Scientist: A tryptophan sits in a target loop at this site, near lysines and a glutamate. The target is adenosylmethionine decarboxylase from Chloroflexota, possibly just one domain, and the binder is a nanobody, both numbered sequentially.

Target: MHLVIDGHDCDTKILQNQKLITTFLEELPNKIGMSKLMSPKVNKYAAKNEEDWGISGFVIIAESHISVHTFPARKYINIDVFSCKNFNVKEIISEVKKYFKLKNVKYWKINRGINTISTNNSNQSLE

Starting nanobody: QVQLQESGGGLVQPGGSLRLSCAASGTSDILDFMGWYRQAPGKERELVASIADNGNAAYAESVEGRFTISRDNVKNTLYLQMNSLKPEDTAMYYCRDISSKSWGQGTQVTVSS

Computed backbone of the complex, before any changes:
Amino acid sequence: MHLVIDGHDCDTKILQNQKLITTFLEELPNKIGMSKLMSPKVNKYAAKNEEDWGISGFVIIAESHISVHTFPARKYINIDVFSCKNFNVKEIISEVKKYFKLKNVKYWKINRGINTISTNNSNQSLE
Amino acid sequence: QVQLQESGGGLVQPGGSLRLSCAASGTSDILDFMGWYRQAPGKERELVASIADNGNAAYAESVEGRFTISRDNVKNTLYLQMNSLKPEDTAMYYCRDISSKSWGQGTQVTVSS
């Protein structure tokens, strides 16, 4: 199951908070019943323009990953949750909103894996 | 309140080099994101190079390979090494603390024969 999440109109101080992003990546795996395979890697990145600088981080979980990218100047965050295990989408969205104090969230669920091997151009599930 | 002071500008011939410095004061914290901007007469201010406190840097295409941004987190100082200078690099150069949106006063760089 692959959950992709966009947060808009975010608080720019929260999006620059590297400790918060690190804590999110440390704690979310346990809350969704998954074990980390590593400590999170979180880096600030400079950008070629005034709008695309921010913080990027990820953690690997049991043949899967969670990633975060923030864009403070755009008031924007994206989060990927990919796992071979089932997880509760509503619970993940609730946690993401709580950690980052998000009010404007859009998300998509994408079905991937063995069930798509024989599928040609099947439509993605958007929920 | 962060205060930023640039230095190192001047007149140089094409192909020459300059090193700009920007001293930050008014805080003991390491500044998360800093950058060098420039503004030529009649043009908008543009980002030249940016750097995070971990050393990750980015450059405008027009200066990549010629300019090097660096920082000293102990001295709270930002640098711009400018090599192979061209007349089109002539501008007022500004230091910025991107997180606080603070600007320096600028230092003039003039590349002319």

Colleague: Every structure and outcome here comes from computation, with nothing measured experimentally.

Scientist: What does the first round's mutation, F33W in CDR1, do?

Colleague: Predicted affinity increases greatly, making this the current lead. Phenylalanine lies against target K44, W53 and G54. Tryptophan keeps those, reaches Q16 and I55, and hydrogen-bonds to the Y45 backbone. Its larger ring and NH donor probably both help.

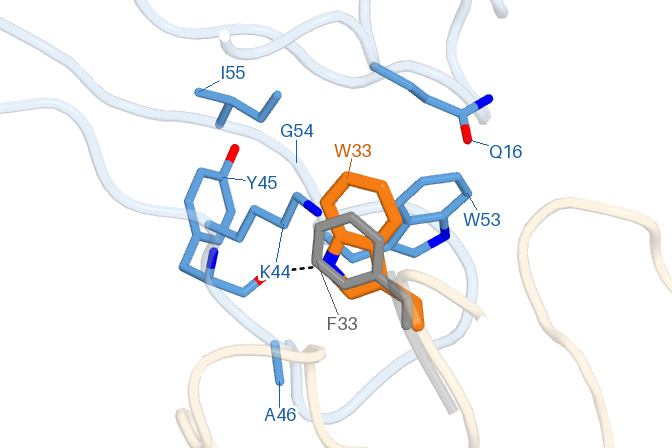
F33W near target K44, Y45 and W53, with the old side chain gray, the new one orange and target residues blue. In every panel, a dashed line is a polar contact in that particular model; the text counts only contacts that most of the models share.

Scientist: And N56S with Y59F, in CDR2?

Colleague: Predicted affinity is essentially unchanged, so the lead stands. Serine keeps asparagine's hydrogen bond to the target A46 backbone but loses contact with Y45. Either ring at 59 only grazes target K48.

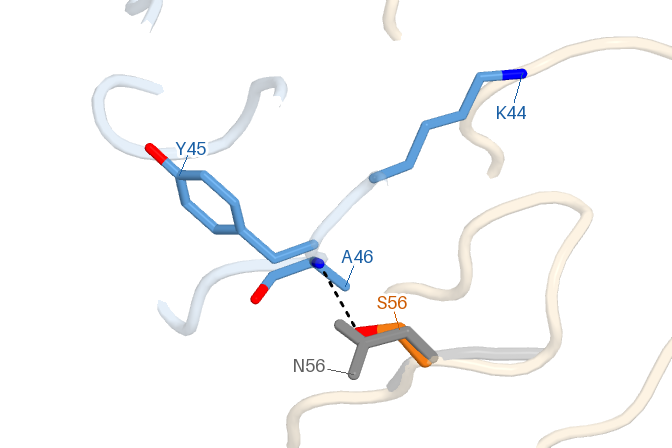
N56S beside target K44, Y45 and A46.

Scientist: What about N56Q, with I98L and S99G in CDR3?

Colleague: That is a better predicted binder and becomes the lead. The longer glutamine keeps asparagine's contacts and also rests against target A46. Leucine, like isoleucine, meets target W53, while position 99 still makes little contact. This round cannot divide the credit.

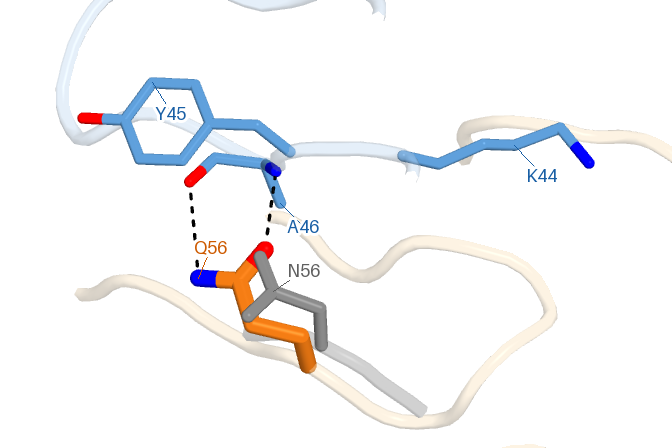
N56Q beside target K44, Y45 and A46.

Scientist: How do A57L and Y59F in CDR2 fare with L98I?

Colleague: The modelled interaction gets much weaker. Positions 57 and 59 lose their faint target contacts, though isoleucine still meets target W53. The nanobody shifts, and its W33 loses the bond to target Y45, which may explain some of the drop.

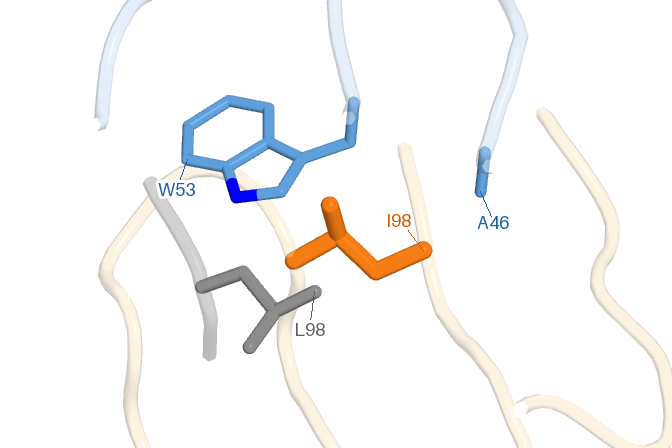
L98I with target A46 and W53.

Scientist: And A58G, Y59R and L98I?

Colleague: Predicted affinity decreases. Alanine's methyl group rests against target A47 and K48, whereas glycine only brushes the loop. Arginine finds no stable partner, and isoleucine stays against target W53. The missing methyl is a plausible but unisolated cause.

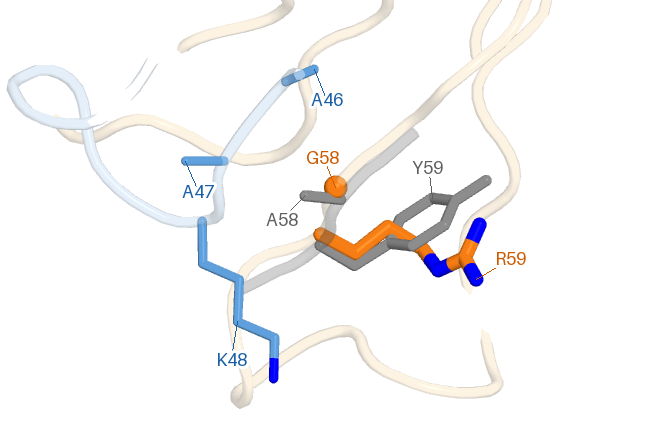
A58G and Y59R near target A46, A47 and K48.

Scientist: What happens with the reversion W33F?

Colleague: The modelled interaction gets weaker. Phenylalanine gives up target Q16, I55 and the Y45 backbone bond, supporting the idea that tryptophan's reach and donor matter.

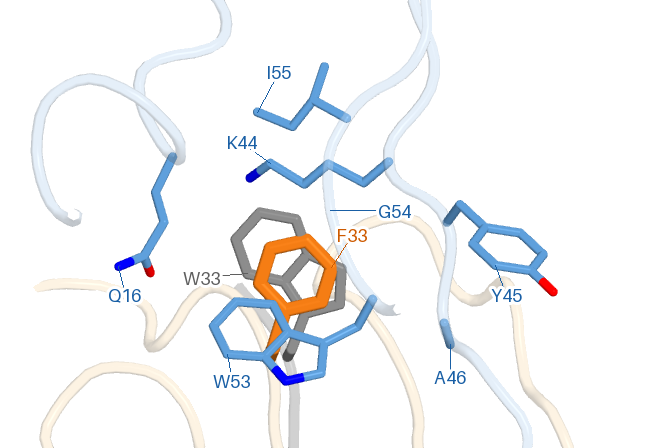
W33F amid target Q16, K44, Y45, W53 and I55.

Scientist: How about N54S in CDR2 with K101G in CDR3?

Colleague: Predicted affinity increases, and this becomes the current lead. Serine drops asparagine's bond to the target K44 backbone, and neither residue at 101 makes steady contact. However, the binder's G99 backbone now hydrogen-bonds to target Q16. CDR3 may settle differently, but the direct contacts don't explain the gain.

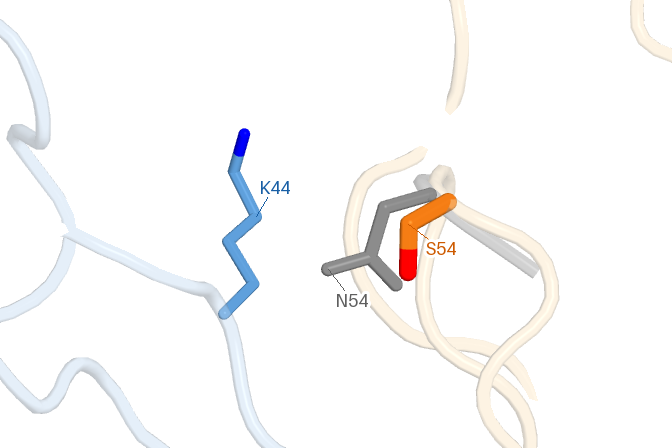
N54S near target K44.

Scientist: What comes of W33F with L98F?

Colleague: It is a poorer predicted binder. Position 33 loses its backbone bonds to target Y45 and G54, and binder G99 loses target Q16. Phenylalanine at 98 meets target W53 as leucine does. W33F is unfavorable alone, so L98F's effect is unclear.

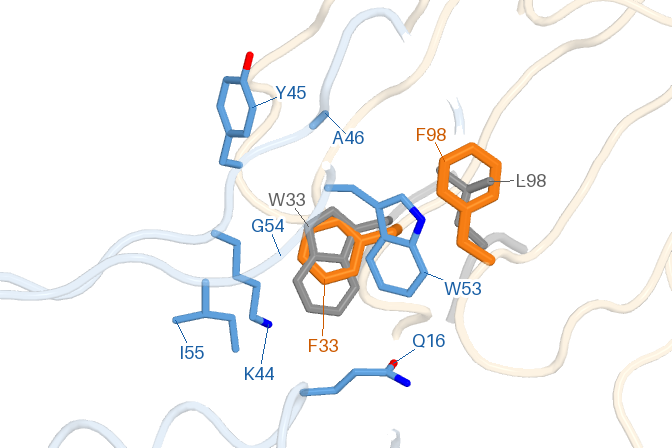
W33F and L98F with target Q16, K44, Y45 and W53.

Scientist: And S50R, in CDR2?

Colleague: Predicted affinity decreases sharply. Serine hydrogen-bonds to the target A47 backbone. Arginine instead bonds to the backbone of target N49 and E50 and forms a salt bridge with E50. But binder L47 loses target N49, and binder Q56 loses its packing against target A46. The added bulk seems to cost more than the charge pairing returns.

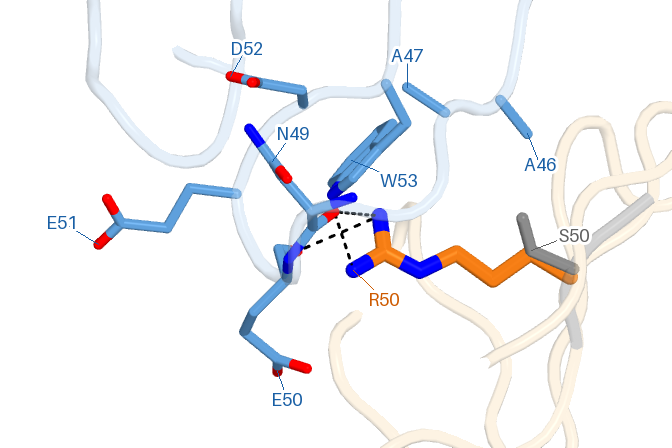
S50R beside target A47, N49 and E50.

Scientist: What about W33F, L98I and G99I together?

Colleague: The modelled interaction gets far weaker. Phenylalanine again lacks tryptophan's hydrogen bonds, and position 98 stays against target W53. Isoleucine at 99 touches target Q16 and W53 but lacks glycine's backbone bond. The losses may add up.

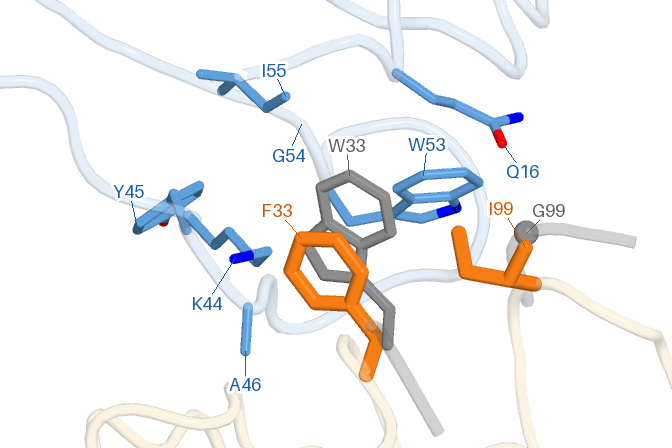
W33F and G99I with target Q16, Y45 and W53.

Scientist: And D53F in CDR2 with G99L?

Colleague: That is a much poorer predicted binder. Aspartate's salt bridge with target K44 disappears, and the uncharged phenylalanine finds no replacement partner. Leucine trades the backbone bond to target Q16 for packing against Q16 and W53. Either could be responsible.

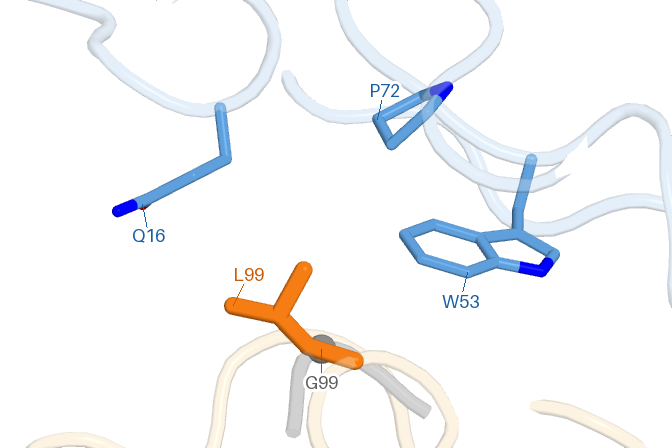
G99L near target Q16, W53 and P72.

Scientist: What does Y59H do?

Colleague: The modelled interaction stays about the same, and the lead is kept. Both rings merely skim target K48, suggesting a peripheral position.

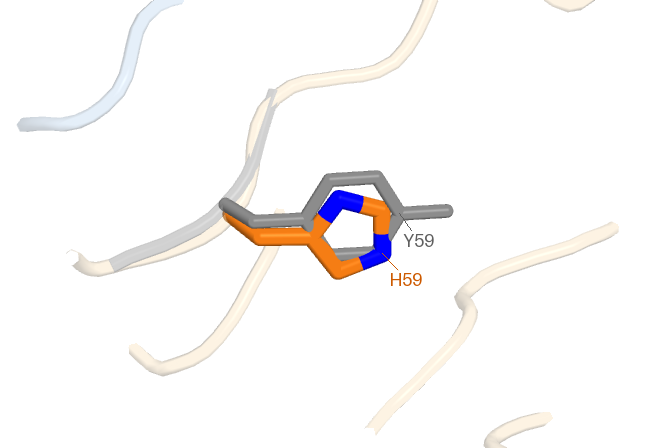
Y59H, with no target residue close enough to draw.

Scientist: How does A52L in CDR2 fare?

Colleague: Predicted affinity decreases greatly. Alanine sits against target K44, and leucine extends to Y45 and A46. Binder Q56 then loses target Y45 and its A46 backbone bond, while binder D53 stops packing against target K44. Leucine apparently crowds out its neighbors.

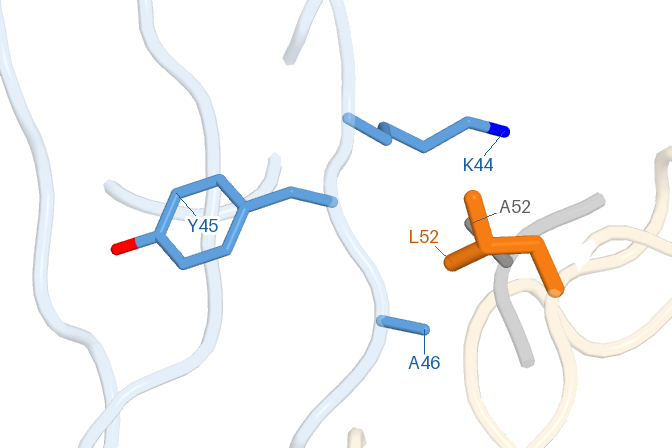
A52L against target K44, Y45 and A46.

Scientist: And A58D with L98K?

Colleague: The modelled interaction gets much weaker. Aspartate keeps alanine's contacts and adds a bond to the target K48 backbone, while lysine still meets target W53. The contacts don't explain this, though shielding charges from water where nonpolar groups sat could be costly.

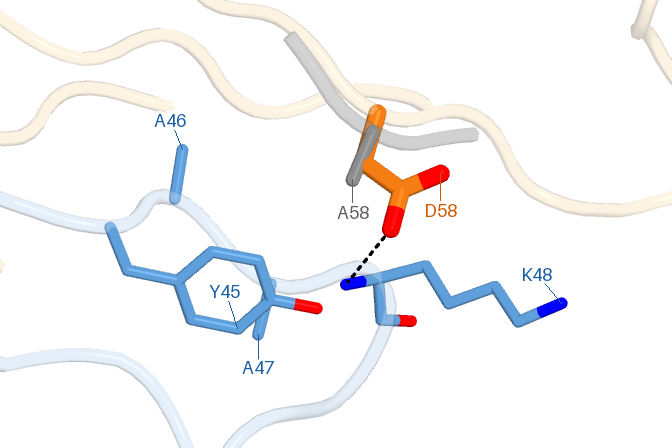
A58D beside target A46, A47 and K48.

Scientist: What about W33N?

Colleague: It is a far poorer predicted binder. Asparagine keeps the target Y45 backbone bond and touches W53, but loses Q16, K44, G54 and I55. A donor without the broad ring appears insufficient.

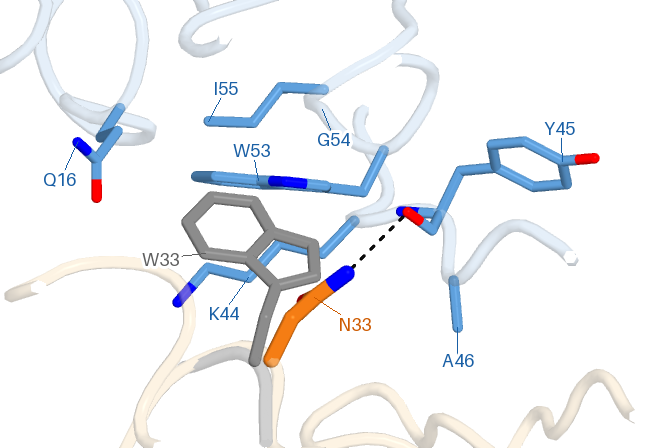
W33N amid target Q16, K44, Y45, W53 and I55.

Scientist: And I51H in CDR2 with G99W?

Colleague: Predicted affinity decreases steeply. Histidine, like isoleucine, hardly reaches target A46. Tryptophan spreads over target T12, K13, Q16 and W53, but the backbone bond to Q16 goes. That loss may matter, or histidine may disturb the nanobody's own packing.

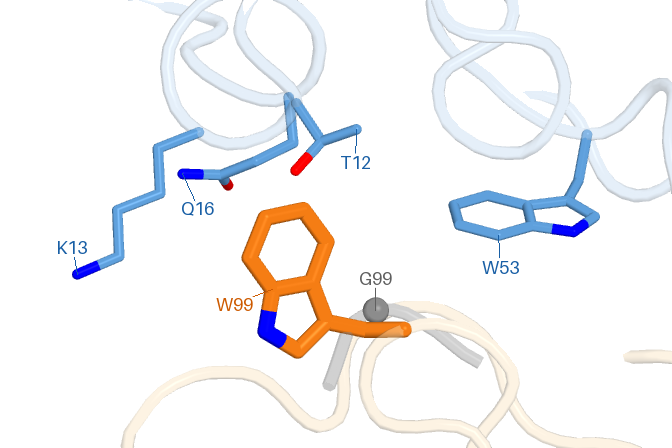
G99W near target T12, K13, Q16 and W53.

Scientist: What happens with G99S?

Colleague: The modelled interaction gets weaker. Serine still hydrogen-bonds to target Q16, but glycine's backbone bond is gone. Glycine may permit a loop shape that even a small side chain hinders.

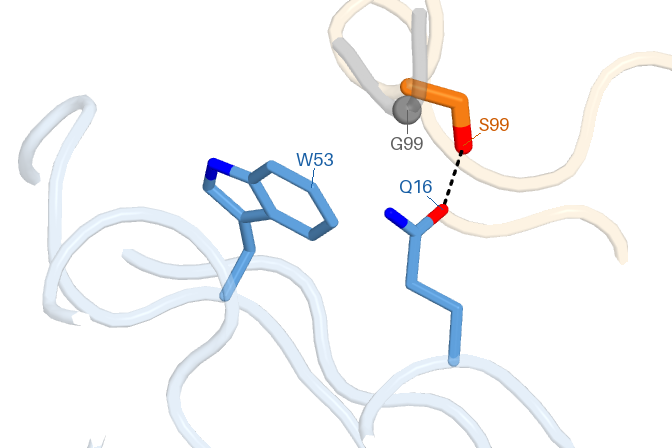
G99S near target Q16 and W53.

Scientist: Which design comes out best overall?

Colleague: The one carrying F33W, N54S, N56Q, I98L, S99G and K101G. It is a far better predicted binder than the start, and its interface is modelled with confidence.

Final nanobody: QVQLQESGGGLVQPGGSLRLSCAASGTSDILDWMGWYRQAPGKERELVASIADSGQAAYAESVEGRFTISRDNVKNTLYLQMNSLKPEDTAMYYCRDLGSGSWGQGTQVTVSS

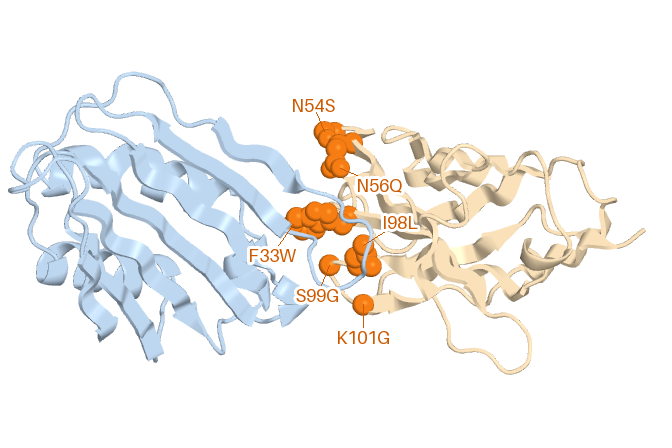
The final complex, with the target pale blue, the binder pale orange and side chains that differ from the start as orange spheres.

Scientist: So what does this target want from a binder?

Colleague: Above all, the predictions favor tryptophan at binder position 33, covering target Q16, K44, W53 and I55 while bonding to the Y45 and G54 backbone. Around it, aspartates at 32 and 53 pair with target K44, and binder Y37 and R96 engage target E50, although only 53 is varied among those four.

Along the target's stretch from K44 to K48, the predictions favor small binder residues, S50, A52 and probably A58, with Q56 bonding to the backbone. In CDR3, they favor glycine at 99, its backbone meeting target Q16, and are compatible with nonpolar leucine at 98 against target W53. Position 59 tolerates other aromatic rings.

They disfavor shrinking 33, adding bulk at 50 or 52, and giving 99 a side chain. Removing the charge at 53 or adding charges at 58 and 98 also looks risky, though those mutations appear only in combinations.